Q: The target is a STAS domain-containing protein from Spongiibacteraceae.

Target sequence: MIAGKILAADHQGTFVIKLVGDVRLTLCTTIDDYFDTMFCCTNFVGVVIDLSAVEGIDSTSLGLLAKLAIRAKRTYQLMPIVWCPNPDILRLLESMGFHQIFDIREALELTNEELDELAVKAADEASTRSKIIEAHRVLMNMNEKNRETFASLMSTLETC

Starting minibinder: EKYYIKKNWTEKTKNDDFNLYAFIFFYEKDGKLRTYFYIELTPKDSKFDEEKVLEEFEEYVKQ

All structures and binding outcomes here are computed, not measured.

What does Ile24→Leu + Tyr38→Asn do to the binder? Ile24 rests against the target's Cys160, while Tyr38 lies along the target's Arg24 and hydrogen-bonds to it.

A: The pair is predicted to be damaging, so the starting design remains the reference. No reliable bound arrangement emerges. Asparagine may be too short to replace the ring against Arg24, but either mutation could be responsible.

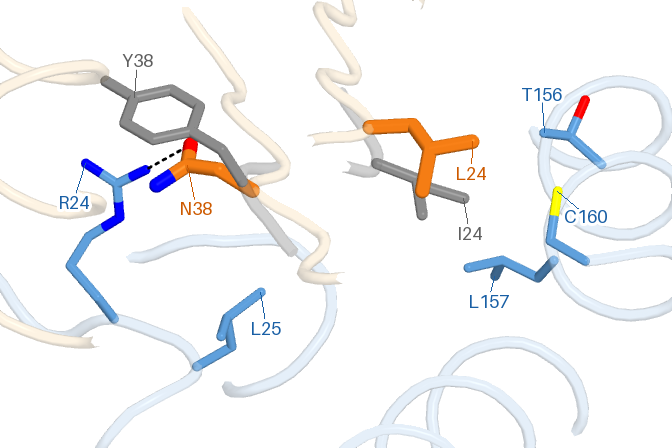
Ile24→Leu + Tyr38→Asn near the target's Arg24, Leu25 and Cys160, with old side chains gray, new ones orange and target residues blue. Here and below, any dashes link polar atoms that lie close in one sampled model; the discussion ignores those that don't recur across predictions.

Q: And Thr13→Ile, on the binder's first strand, where threonine touches the target's Thr149?

A: This is predicted to be strongly advantageous and becomes the reference. Isoleucine keeps that contact, and the binder's Pro43 now meets the target's Asp88. Isoleucine retains threonine's strand-friendly branching and probably offers Thr149 a better nonpolar surface.

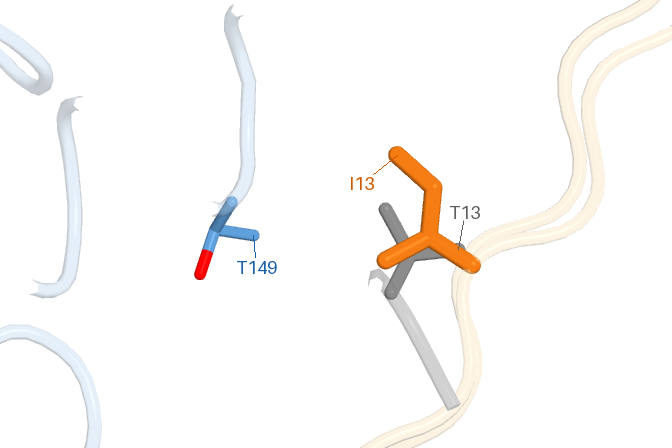
Thr13→Ile beside the target's Thr149.

Q: The binder's helical Lys52 sits near a like charge, the target's Arg24. What about Lys52→Arg?

A: It is predicted to be tolerated, with no real change, and Lys52 stays. Arginine forms a salt bridge with the target's Asp22, but remains near Arg24, which may offset the attraction.

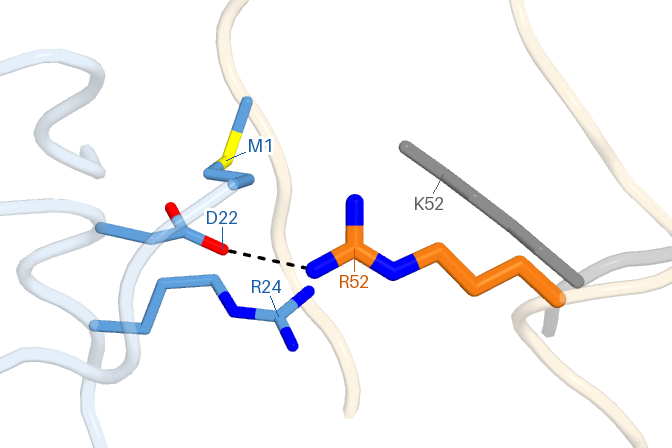
Lys52→Arg with the target's Met1, Asp22 and Arg24.

Q: What comes of Asp16→Glu, in a binder loop with no lasting target contact there?

A: The mutation is predicted to be tolerated and is not kept. Glutamate carries the same charge and finds no steady partner either.

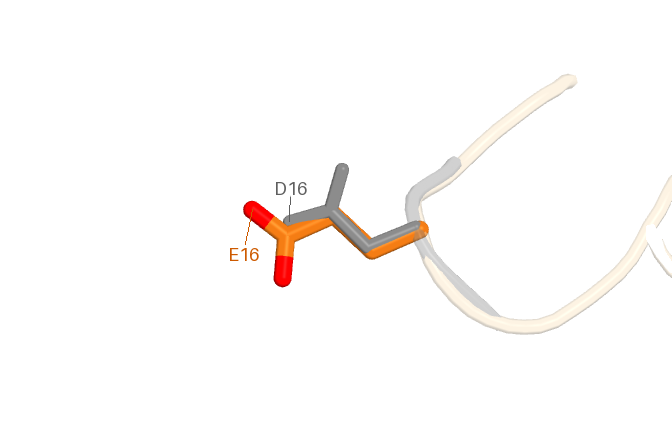
Asp16→Glu, with no target residue close enough to draw.

Q: Glu40, on the binder's third strand, forms a salt bridge with the target's Arg24. How does Glu40→Phe fare?

A: It is predicted to be damaging, and Glu40 stays. The ring touches the target's Met1, Asp22, Gly56, Ile57 and Asp58, but the salt bridge is gone. Nearby contacts shift too: the binder's Ile39 leaves Leu25 for Ser59 and His136, and its Leu41 loses Asp58. The added packing apparently cannot repay these losses.

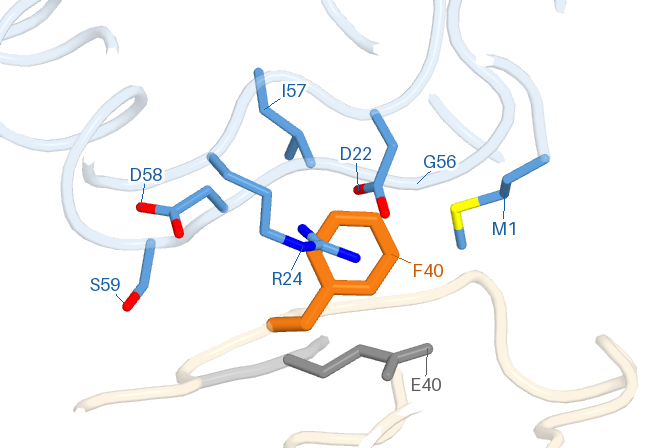
Glu40→Phe among the target's Met1, Asp22, Arg24 and Gly56 to Ser59.

Q: What about Leu20→Met + Phe37→Tyr + Leu41→Asp? On the target, Leu20 touches Phe150; Phe37 touches Arg129, Ile132, Leu157 and Cys160; and Leu41 touches Asp58, Ser59 and Met96.

A: Together they are predicted to be severely damaging and are dropped. The model finds no convincing complex. A carboxylate beside the target's Asp58 and nonpolar Met96 is a plausible cause, though it is not tested alone.

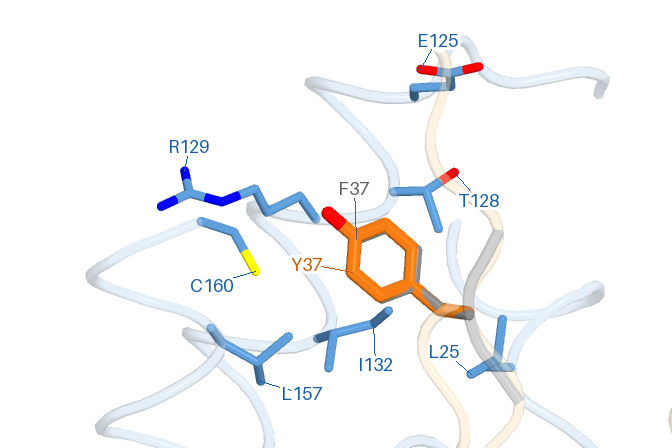
Phe37→Tyr, from this mutant, near the target's Arg129, Ile132, Leu157 and Cys160.

Q: And Trp9→Thr + Glu11→Ser + Ile39→Val? The binder's Trp9 covers the target's Leu153 and Thr156, hydrogen-bonding to the latter. Glu11 hydrogen-bonds to Ser152, and Ile39 meets Leu25.

A: The prediction is severely damaging, with no dependable placement on the target, so the reference holds. Each side chain shrinks, which may remove too much surface at once.

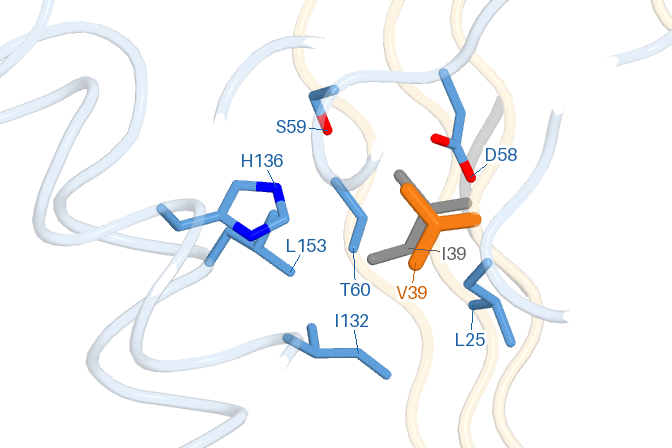
Ile39→Val, from this mutant, near the target's Leu25, Ile132 and Leu153.

Q: Arg34→Lys + Tyr38→Met + Leu41→Met all lie on the binder's third strand. The original residues contact the target's Glu125, its Arg24, and its patch of Asp58, Ser59 and Met96, respectively. What happens?

A: This mutant is predicted to be heavily damaging and is discarded. Its binding position is unresolved. Flexible methionines may fit less snugly than tyrosine and leucine, but the individual effects cannot be separated.

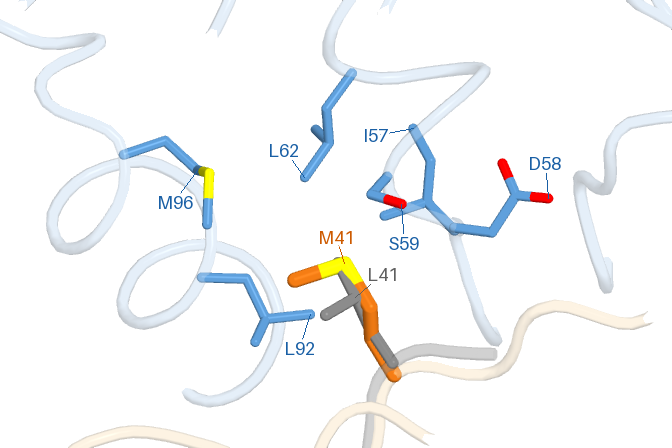
Leu41→Met, from this mutant, near the target's Asp58, Ser59, Leu92 and Met96.

Q: How about Lys6→Leu + Trp9→Ile on the binder's first strand? Lys6 has no steady target contact, while Trp9 lies over Leu153 and Thr156.

A: The pair is predicted to be advantageous and becomes the reference. Leu6 stays clear of the target, and Ile9 touches Thr156 without the hydrogen bond. The binder's Glu11 now packs against Leu153 and Thr156, and its Leu20 against Leu153. Removing the bulky ring may let these neighbors settle closer, though Leu6 could also contribute.

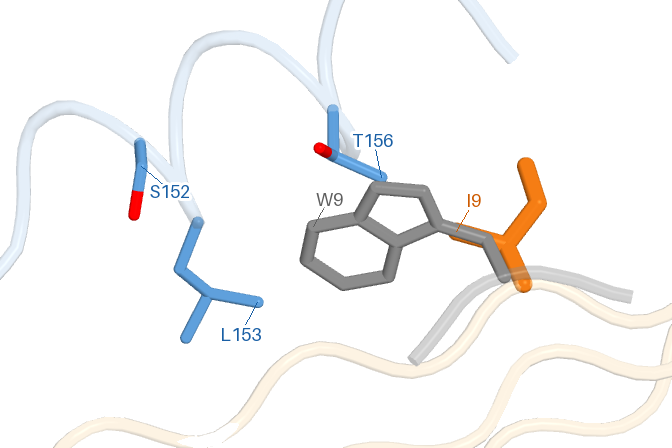
Trp9→Ile, from this mutant, beside the target's Ser152, Leu153 and Thr156.

Q: What does Phe37→Tyr do alone? The binder's ring now sits among the target's Leu25, Arg129, Ile132 and Leu157.

A: It is predicted to be tolerated, leaving the reference unchanged. Tyrosine keeps those partners, although the binder's Ile9 loses Thr156. The site seems to accept a hydroxyl, which points suspicion toward Met20 or Asp41 in the earlier combination.

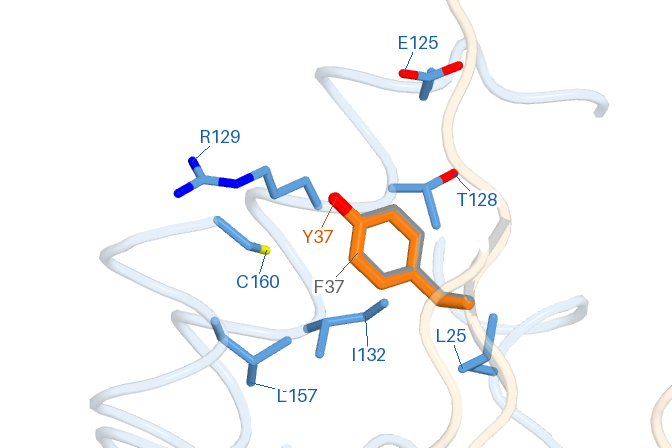
Phe37→Tyr among the target's Leu25, Arg129, Ile132 and Leu157.

Q: And Ser46→Lys, at a binder loop position with no persistent target contact?

A: It is predicted to be severely damaging, so Ser46 stays. No trustworthy complex forms in the model, and the contacts do not explain why. The loop's shape might depend on serine.

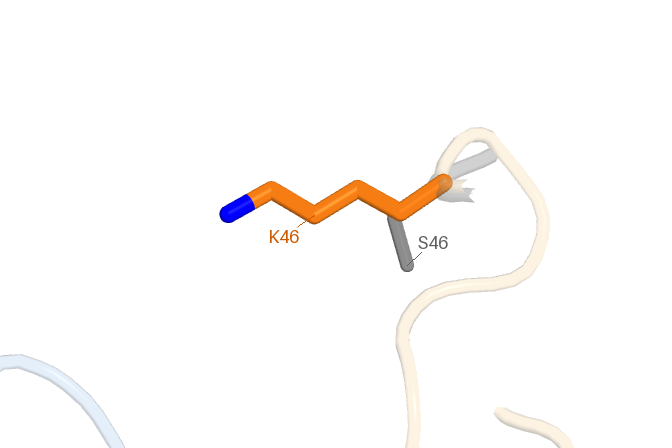
Ser46→Lys, with no target residue near enough to show.

Q: The binder's Glu11 hydrogen-bonds to the target's Ser152 and Thr156 and leans on Leu153. What follows from Glu11→Lys?

A: The charge reversal is predicted to be tolerated but is not adopted. Lysine keeps only Thr156, through packing and a hydrogen bond, suggesting that neither the negative charge nor the Ser152 bond is essential.

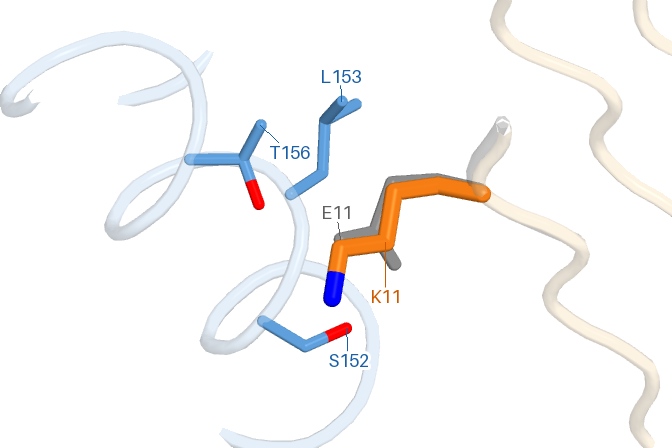
Glu11→Lys beside the target's Ser152, Leu153 and Thr156.

Q: What about Arg34→His + Ile39→Leu, where the binder's residues touch the target's Glu125 and Leu25, respectively?

A: Predicted to be tolerated, the pair leaves the reference as it is. Histidine adds a hydrogen bond to Glu125, and leucine, similar in size to isoleucine, keeps Leu25. The extra bond brings no evident net gain.

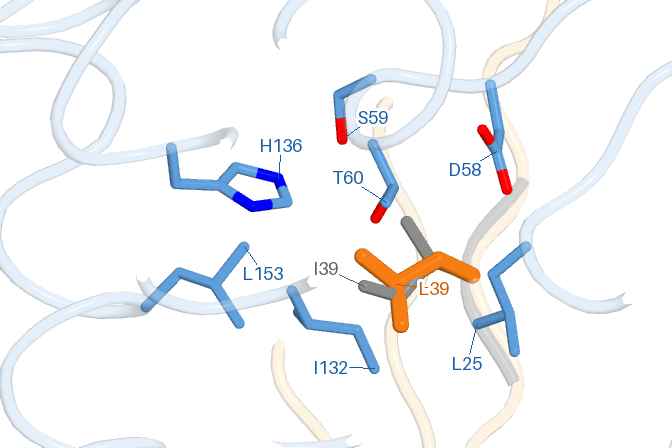
Ile39→Leu, from this mutant, near the target's Leu25, Ile132 and Leu153.

Q: And Glu11→Val + Arg34→His + Phe37→Tyr? On the target, Glu11 contacts Ser152, Leu153 and Thr156, Arg34 meets Glu125, and Phe37 occupies the site around Ile132.

A: The combination is predicted to be advantageous and is carried forward. Val11 packs against Leu153 and Thr156 without hydrogen bonds, His34 bonds to Glu125, and Tyr37 keeps the ring's contacts. Valine suits both a strand and a nonpolar neighbor, and the other mutations appeared in neutral mutants. That makes it a plausible contributor, but nothing isolates it.

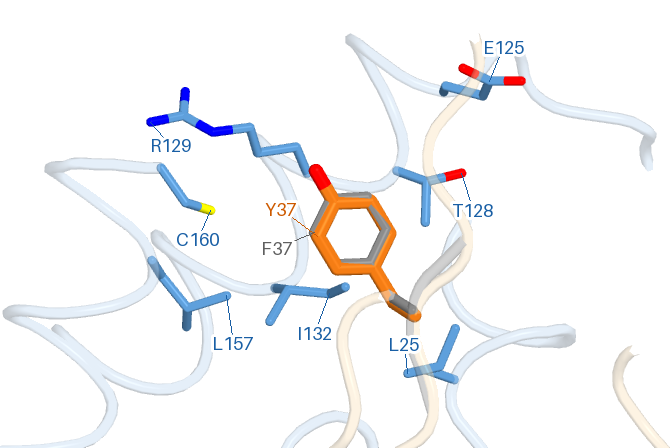
Phe37→Tyr, from this mutant, with the target's Leu25, Arg129, Ile132 and Leu157.

Q: Phe26, on the binder's second strand, touches the target's Cys160. What does Phe26→Val do?

A: It is predicted to be tolerated, without benefit, so Phe26 stays. Valine loses the contact, which probably adds little, being at the very end of the target chain.

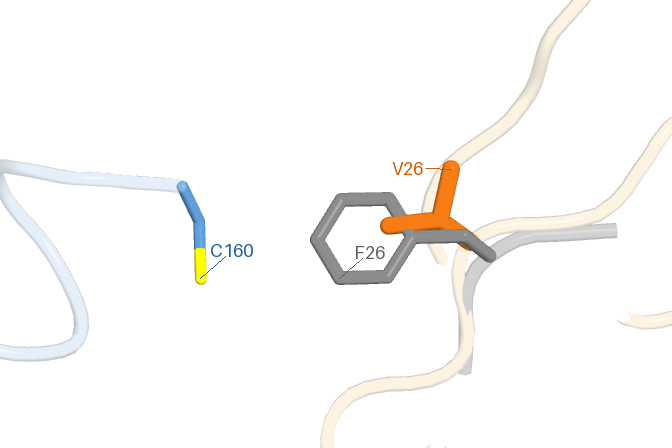
Phe26→Val beside the target's Cys160.

Q: And Ile9→Val, where the binder's isoleucine only grazes the target's Thr156 and Cys160?

A: This too is predicted to be tolerated, and Ile9 remains. Valine just brushes Thr156, so trimming this marginal side chain seems to cost little.

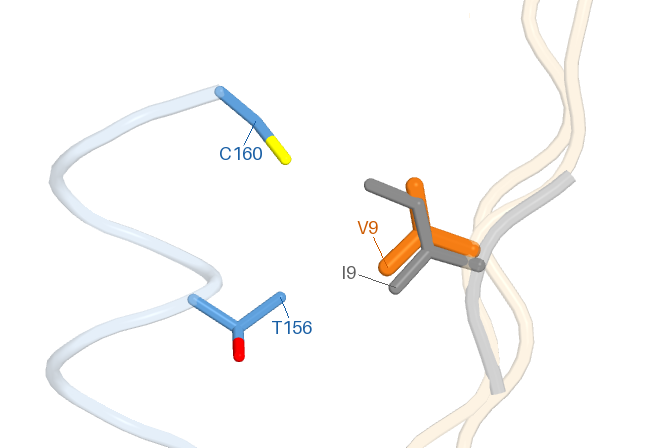
Ile9→Val near the target's Thr156 and Cys160.

Q: What does Lys52→Arg do in this reference, where the binder's lysine has no stable target contact?

A: Again it is predicted to be tolerated and is not kept. Arginine makes no lasting contact either, so its earlier salt bridge looks incidental.

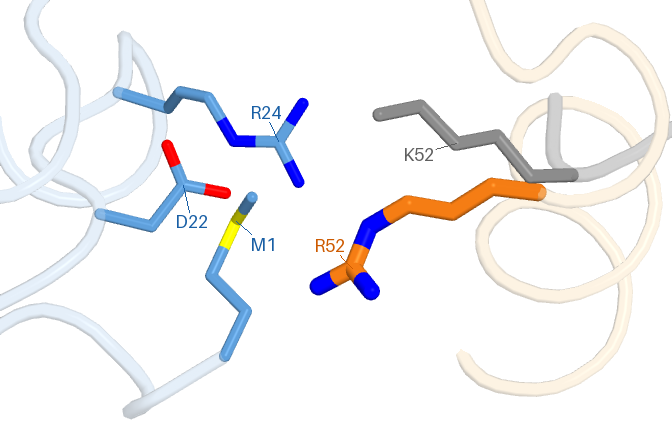
Lys52→Arg near the target's Met1, Asp22 and Arg24.

Q: What about Ile24→Tyr + Thr35→Arg + Tyr37→Gln? The binder's Ile24 skims the target's Thr156, Leu157 and Cys160, and Thr35 makes a backbone hydrogen bond to Glu125. Tyr37 sits among Leu25, Arg129, Ile132 and Leu157.

A: The mutant is predicted to be severely damaging and is dropped. Tyr24 packs against Leu153, Thr156 and Leu157. Arg35 keeps the backbone bond and adds a salt bridge to Glu125 and a bond to the Cys160 backbone, but presses against the positive Arg129. Gln37 retains only Ile132. The lost ring and the repulsion may outweigh the new contacts, though neither is isolated.

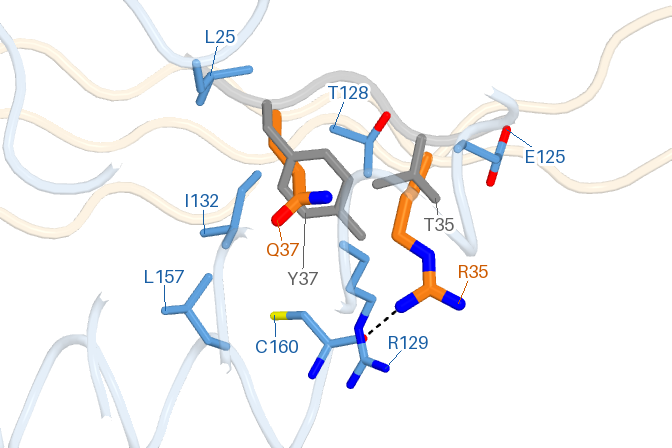
Thr35→Arg and Tyr37→Gln, from this mutant, near the target's Leu25, Glu125, Arg129, Ile132 and Leu157.

Q: Which design is best overall?

A: The one carrying Lys6→Leu + Trp9→Ile + Glu11→Val + Thr13→Ile + Arg34→His + Phe37→Tyr. It is predicted to be strongly advantageous over the start, with a confidently modelled interface.

Final sequence: EKYYILKNITVKIKNDDFNLYAFIFFYEKDGKLHTYYYIELTPKDSKFDEEKVLEEFEEYVKQ

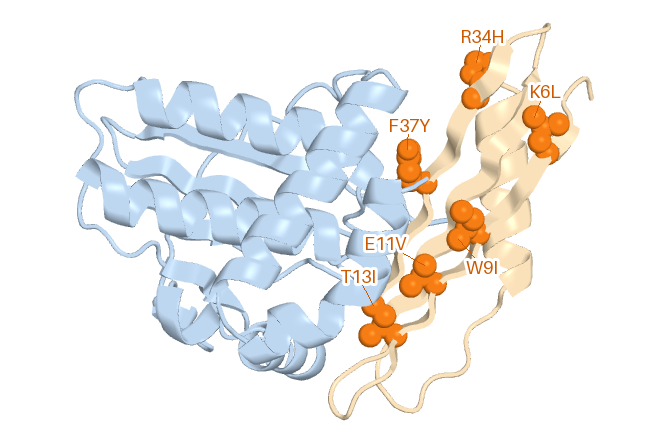
The whole final complex, with the target pale blue, the binder pale orange and side chains that differ from the start as orange spheres.

Q: What does this target want from a binder?

A: The predictions favor compact nonpolar side chains along the target helix bearing Thr149, Leu153 and Thr156. Isoleucine at binder position 13 has the clearest support, joined by Ile9 and Val11, which arrived in combinations. The binder's Phe18 and Leu20 extend this packing to the target's Leu92, Met96 and Phe150.

On the binder's third strand, they favor an aromatic ring at 37, isoleucine or leucine at 39, and leucine at 41. Polar partners complete the modelled interface: the binder's Tyr38, Glu40 and Glu56 engage the target's Arg24, its His34 and Thr35 engage Glu125, and its Asp17 pairs with Lys145.

Binder positions 16, 26 and 52 accept the substitutions tried. The predictions argue against trading Glu40's charge for bulk or putting lysine at 46. Less certainly, they also disfavor losing the rings at 37 or 38 and placing like charges beside the target's Asp58 or Arg129.